Interviewer: The target is a DUF1653 domain-containing protein from Saccharospirillum, with this sequence: MGVSVAVVKPGIYQHFKGPTYRVIGLSRHSETEAPLVVYQCLYGDFDLWVRPLESFESQAEWEGEIVERFKWIQPLSEADWLALGKALASDSFSDSSNSEV

The starting nanobody, numbered sequentially along its chain, is: QVQLVESGGGSAQPGGSLRLSCAVSGSTDFLAIMGWFRQAPGKQRELVARIRNSDGKINYADSVKGRFTISRDNGWNTVYLQSNSLKPEDSAVYYCNVELLRPGGDGSDDYWGQGTQVTVSS

Structure prediction before any mutation:
């Protein structure tokens, strides 16, 4: 198999300050090729987002201890994948109430 | 965009009480921490009290333990500081502070109120 490939395990992750996310995996910025983690926030508007891999994998200090910034909790369930598919498949992103930049 | 509106500051006699309030509005981000800081002239801003919303853990500065009580409403829309047994040393501008996690989740965005003056006569 290949050598030394950056990977992000799909799953539910928890940020050390509490909230959780559905993490799909790794992508690349089309212009810079920077690696980006694709995820859905499980709070607020439940939007899909990307963030730099380096920031996703970083550690944090919390109350004097070094902790994982995002900790893998469990694999994505069938229901999780269905929810992600619906969010990705929607053709009404820009047709709802607001235009996004 | 988050708006923080503090109220309840003012003057007090030593041994008196004041109740500070901070109304928080305007965001769907995760509201992770709510708290109060203070700054006296010529001093650095210091923590007074904070609540971690995920588990309700509360921290107080040693200088206010047993005298001040932080609390919040059920909806996390308002955080309070009940300040009892006030001393001249408690005179400062008190700032409401919240930490929000953006949907991106990297780092906290700190938001601060304009501050409310507490003056305890000497």
């Amino acid at each position: 198999m290949g050598v030394s490939v950056a990977v992000v395990k799909p799953g539910i992750y928890q940020h050390f300050k509490g909230p959780t996310y559905r993490v799909i995996g790794l992508s690349r910025h089309s212009e810079t090729e920077a690696p980006l983690v694709v995820y859905q926030c499980l709070y607020g508007d439940f939007d899909l987002w990307v963030r730099p891999l380096e920031s996703f994998e970083s550690q944090a200090e919390w109350e004097g201890e070094i902790v994982e910034r995002f900790k893998w909790i469990q694999p994505l369930s069938e229901a999780d994948w269905l929810a992600l598919g619906k969010a990705l498949a929607s053709d009404s992103f820009s047709d709802s109430s607001n235009s996004e930049v | 965009q988050v708006q923080l509106v503090e109220s309840g500051g003012g003057s007090a006699q030593p041994g008196g009480s004041l109740r500070l309030s901070c109304a928080v509005s305007g965001s769907t981000d995760f509201l992770a921490i709510m708290g109060w800081f203070r700054q006296a002239p010529g001093k650095q801003r210091e923590l007074v009290a904070r609540i971690r919303n995920s588990d309700g853990k509360i921290n107080y500065a040693d200088s206010v333990k047993g005298r001040f009580t932080i609390s919040r409403d059920n909806g996390w829309n308002t955080v309070y500081l009940q300040s009892n047994s006030l001393k001249p040393e408690d005179s400062a501008v008190y700032y409401c502070n919240v930490e929000l996690l953006r949907p991106g989740g990297d780092g906290s965005d700190d938001y601060w109120g304009q501050g409310t003056q507490v003056t305890v006569s000497s």

Designer: All structures and effects here are computed rather than measured, and come from comparing predicted interfaces.

Interviewer: What happens to the nanobody with F30P in CDR1 and D106N in CDR3?

Designer: The pair is predicted to be tolerated, with no real change, so the starting design remains the template, our best so far. P30 rests against target P19 and Y43, as F30 does. N106 trades salt bridges to target R51 and R69 and a hydrogen bond to target S55 for a hydrogen bond to R51. New contacts elsewhere, such as binder I33 against target K17, may compensate.

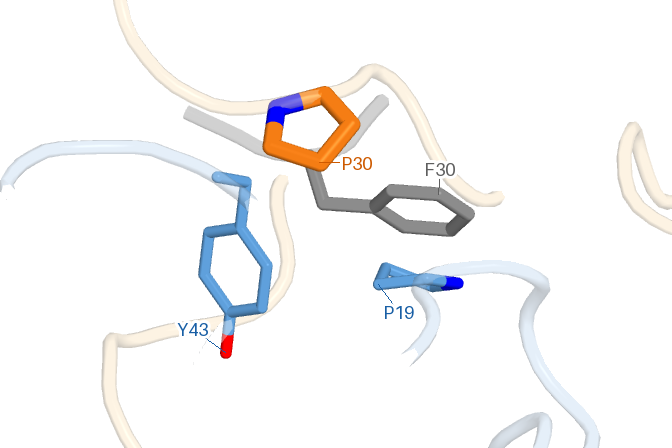
F30P beside target P19 and Y43, with the old binder laid onto the new pose, the old side chain gray, the new one orange and target residues blue. Here and below, any dashes link polar atoms that lie close in one sampled model; only those that persist from model to model count as bonds in the text.

Interviewer: And R52E in CDR2 with R102D in CDR3?

Designer: Predicted affinity falls, and the mutant cannot be placed reliably on the target. In the template, R52 lies against target W62 and the R102 backbone hydrogen-bonds to target Y43. Both substitutions reverse a charge, and E52 might be repelled by nearby target E63, but their effects cannot be separated.

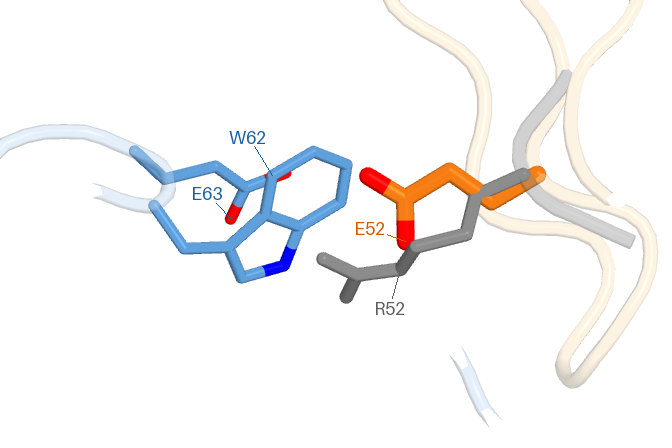
R52E near target W62 and E63, with the mutant laid onto the earlier design's pose.

Interviewer: What about R50F in CDR2 with G104Y in CDR3?

Designer: This is predicted to be damaging, and no trustworthy complex emerges. R50 only grazes target E63, whereas the G104 backbone hydrogen-bonds to target Y39 and R51. Glycine lets a loop approach closely and turn tightly, so a tyrosine may not fit there.

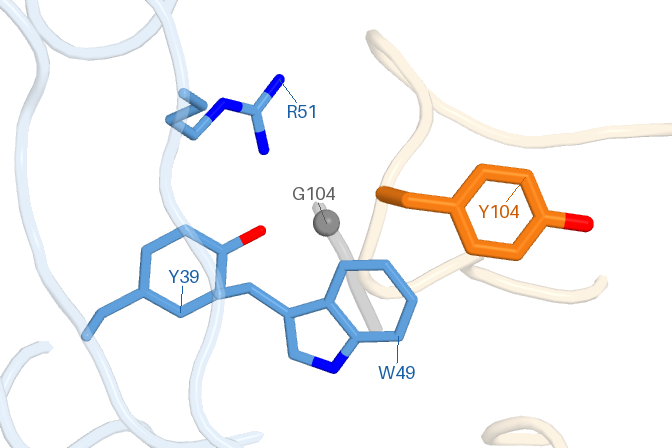
G104Y with target Y39, W49 and R51.

Interviewer: Suppose we combine I33L in CDR1 with G104L and D106I.

Designer: The predicted effect is negative, again without a dependable binding geometry. I33 ordinarily contacts target W62. Leucine adds bulk at 104, and isoleucine cannot make D106's salt bridges to target R51 and R69. Greasy side chains probably suit this polar patch poorly, though no single substitution can be blamed.

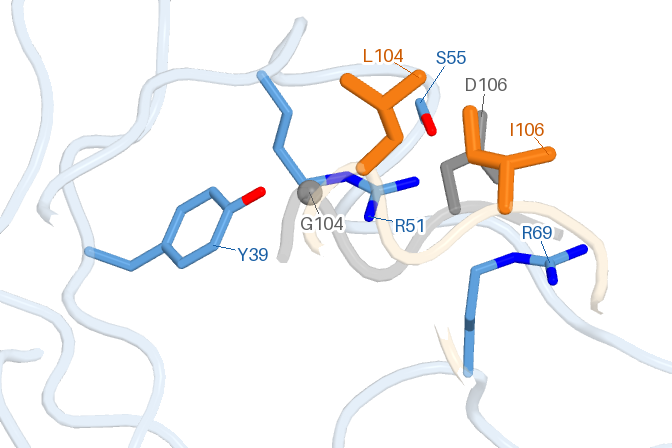
G104L and D106I with target Y39, R51, S55 and R69.

Interviewer: How does F30Y fare with G107D in CDR3?

Designer: Predicted affinity rises, and this mutant becomes the template. Y30 keeps the ring contact with target P19 and Y43. Where G107 has no lasting contact, D107 packs against and hydrogen-bonds to target H15 and K17, and forms a salt bridge with target R69. These additions may outweigh the loss of binder D106's bridge to target R51, although Y30 could also contribute.

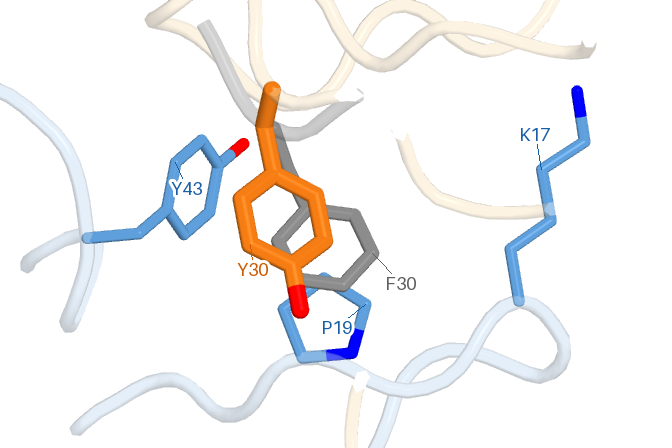
F30Y with target K17, P19 and Y43.

Interviewer: What follows from Y30M with N59H, at the edge of CDR2?

Designer: Together they are predicted to be damaging. M30 lets go of target P19 and Y43, perhaps because a flexible chain settles there less readily than a ring. H59 still touches target E63 but lacks the asparagine's hydrogen bond. Binder L101 and D107 also lose packing against target K17.

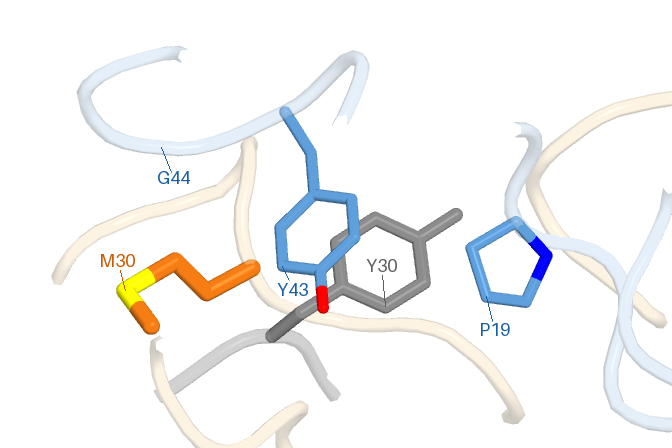
Y30M with target P19, Y43 and G44.

Interviewer: And L100K alone, in CDR3?

Designer: Predicted affinity falls. L100 only brushes target K17, and K100 has no consistent partner. Elsewhere some contacts form, but binder Y30 leaves target P19 and binder G104 loses its hydrogen bond to target R51. The leucine may therefore matter by supporting the loop's shape.

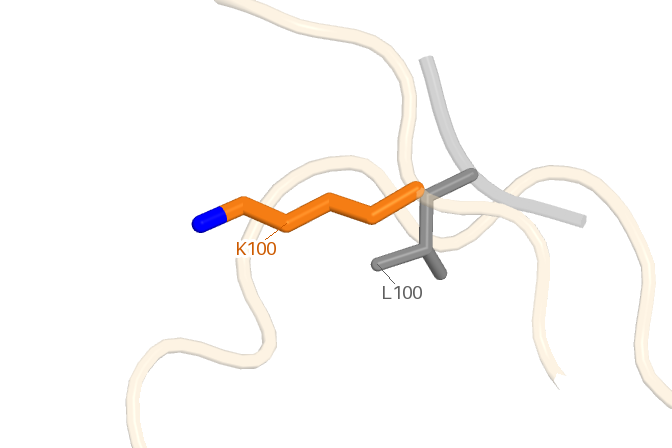
L100K, with no target residue close enough to be drawn.

Interviewer: What do I33Q, P103Y and G104S do together?

Designer: Their predicted effect is negative, and the nanobody shifts on the target. Q33 gives up the isoleucine's packing against target K17 and W62. In CDR3, Y103 still meets target W49, but S104 lacks the backbone hydrogen bonds to target Y39 and R51. Even a small side chain may be too much at 104, though the other substitutions cloud that inference.

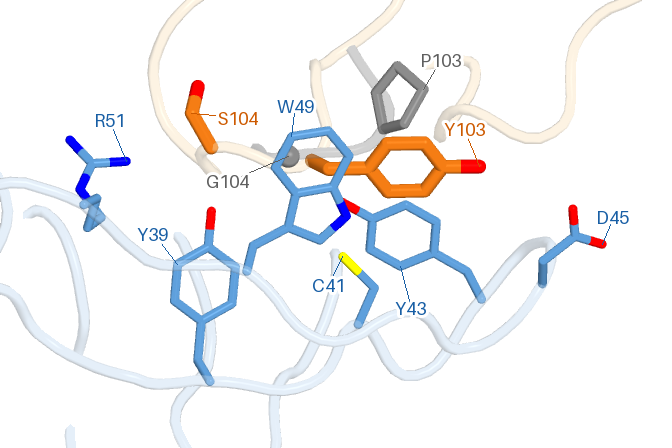
G104S and P103Y with target Y39, C41, Y43, D45, W49 and R51.

Interviewer: What about R50M by itself?

Designer: It is predicted to be damaging. R50 makes only a glancing contact with target W62, M50 makes no regular contact, and binder D107 loses its backbone hydrogen bond to target K17. The direct contacts explain little, but a positive charge near target E63 may be useful.

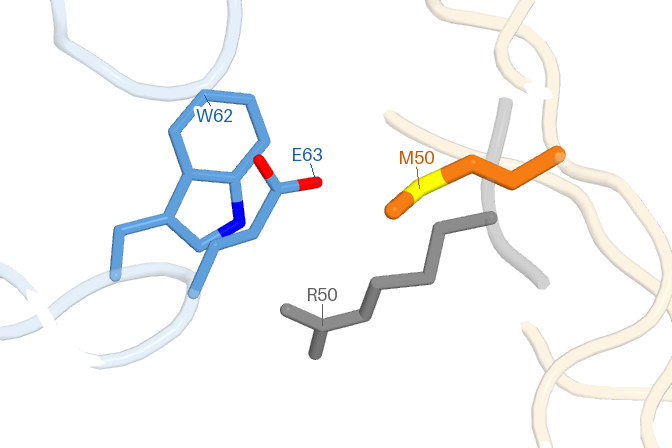
R50M with target W62 and E63.

Interviewer: Now take Y30R, L100I and D106N.

Designer: Predicted affinity falls with this trio. R30 holds target Y43 but not P19, and I100 loses the leucine's faint touch on target K17. N106 gains a hydrogen bond to target R51, while neighbouring binder D107 loses packing on target H15 and K17. The cost may be spread over both loops.

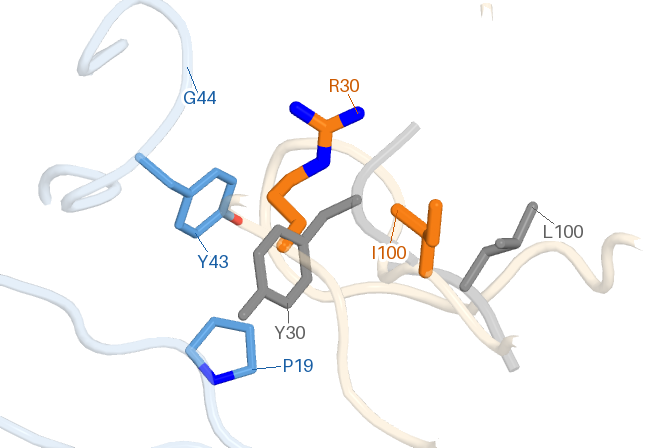
Y30R and L100I with target P19, Y43 and G44.

Interviewer: What does D107T do?

Designer: It is predicted to be advantageous, and it enters the template. Yet T107 keeps none of the aspartate's contacts with target H15, K17 and R69. Instead, binder R50 and R52 both form salt bridges with target E63, and binder Y30 reaches target G18. The benefit seems indirect, perhaps because the whole nanobody seats better.

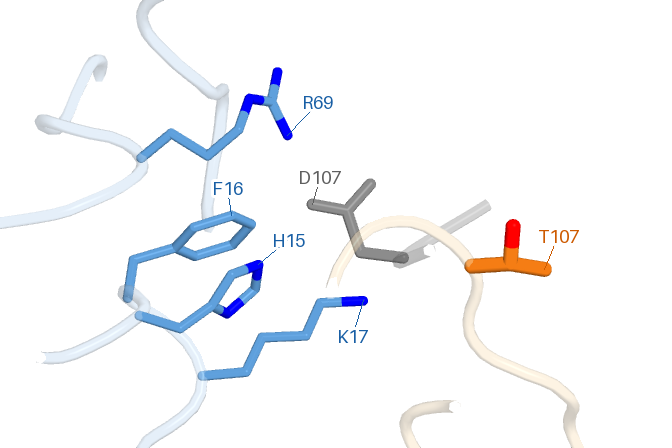
D107T with target H15, F16, K17 and R69.

Interviewer: And Y30S on that template?

Designer: The predicted effect is negative. Tyrosine covers target G18, P19 and Y43, while the small serine reaches only Y43. Binder D29 gains contacts with target Y43 and G44, but binder R52 loses its bridge to target E63. In this loop, the ring's coverage appears to matter.

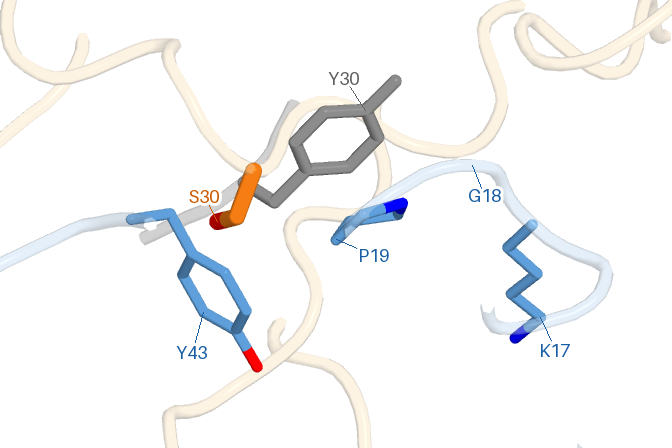
Y30S with target K17, G18, P19 and Y43.

Interviewer: What about Y30P?

Designer: Predicted affinity falls sharply, and no credible placement remains in which to look for the contacts with target G18, P19 and Y43. Proline is tolerated in the starting design alongside D106N, so its effect probably depends on the surrounding sequence.

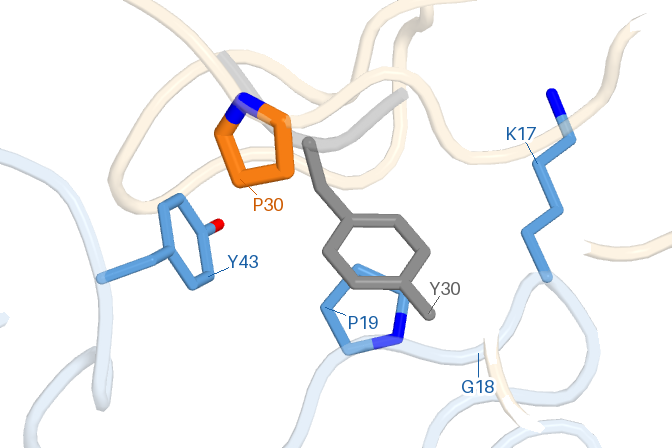
Y30P with target K17, G18, P19 and Y43.

Interviewer: How do Y30K, R52N and D106E fare together?

Designer: They are predicted to be severely damaging, leaving the complex unresolved. The mutant removes the ring over target P19 and the arginine that touches target W62 and pairs with E63. It also lengthens the acid that bridges target R51 and R69 in the template. Disturbing three anchors at once may be too much.

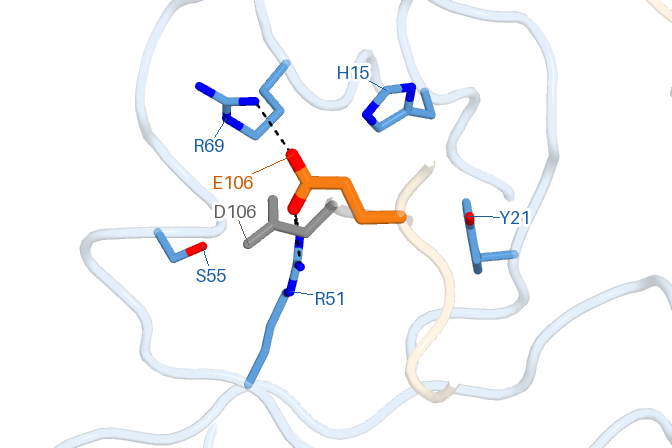
D106E with target H15, Y21, R51, S55 and R69.

Interviewer: What happens with D29G in CDR1, N53Q in CDR2 and T107S?

Designer: The predicted effect is positive, and all three join the template. Residue 29 skims target Y43 either way, residue 53 has no stable contact either way, and S107 just brushes target K17, so their own contacts don't explain it. The loops seem to readjust: binder T28 meets target D45, binder D106 hydrogen-bonds to target H15, and the backbone bond to target Y43 passes from binder R102 to G104.

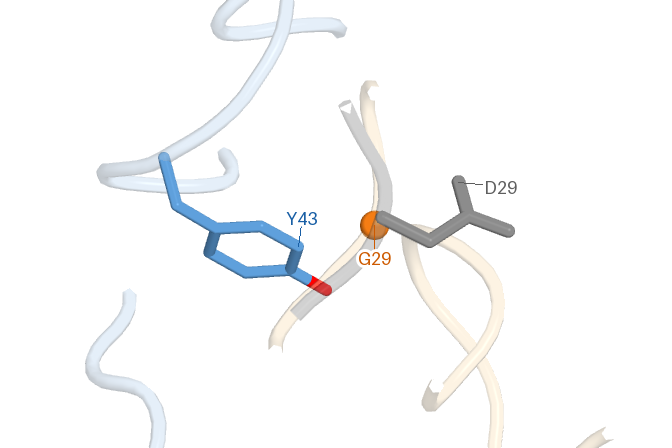
D29G beside target Y43.

Interviewer: And Y30S with L31P in CDR1?

Designer: Predicted affinity rises, and both are kept. S30 loses target G18 but holds P19 and Y43. Neither leucine nor proline at 31 engages the target, yet binder A32 now packs against target K17 and W62, and binder Q53 covers G18. Proline may stiffen CDR1 in a shape that suits serine, though the template has also changed since Y30S alone.

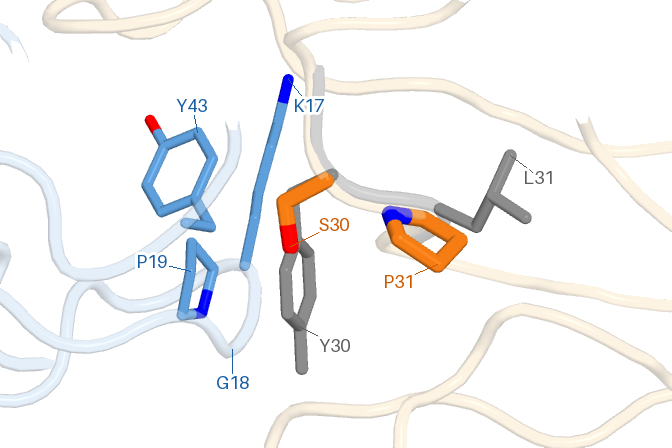
Y30S and L31P with target K17, G18, P19 and Y43.

Interviewer: Which design is best overall?

Designer: That last mutant, with a confidently modelled interface and predicted affinity far above the start. It carries D29G, F30S, L31P, N53Q and G107S: QVQLVESGGGSAQPGGSLRLSCAVSGSTGSPAIMGWFRQAPGKQRELVARIRQSDGKINYADSVKGRFTISRDNGWNTVYLQSNSLKPEDSAVYYCNVELLRPGGDSSDDYWGQGTQVTVSS

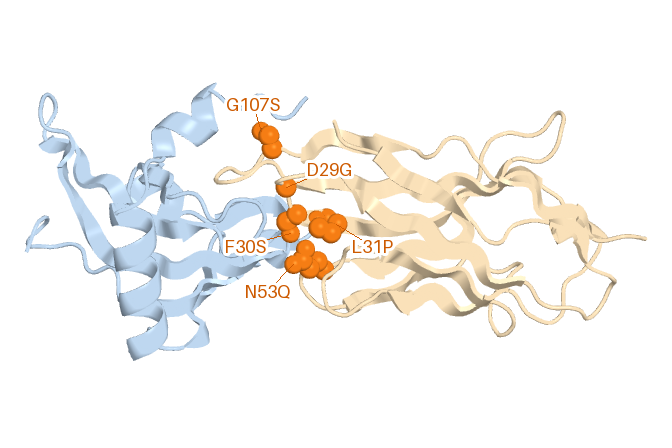
The whole final complex, with the target pale blue, the binder pale orange and side chains that differ from the start as orange spheres.

Interviewer: So what does this target want from a binder?

Designer: The predictions favor a CDR3 with L101 against target H15, K17 and P19, P103 against target W49, and glycine at 104, whose backbone bonds to target Y39, Y43 and R51. They favor complementary charges: binder E99 for target K17, binder D106 for target R51 and R69, and binder R50 and R52 for target E63. Asparagine at 106 is tolerated in one combination.

Binder A32 and I33 supply compact nonpolar packing on target W62. Position 30 should cover target P19 and Y43, with an aromatic ring or, in the final loop beside P31, with serine. At 107, a small neutral polar residue is favored, despite aspartate's richer contacts.

The predictions argue against lysine at 100, methionine at 50 and proline in place of Y30. From combined substitutions only, they also discourage replacing G104 or R52 and putting long flexible side chains at 30.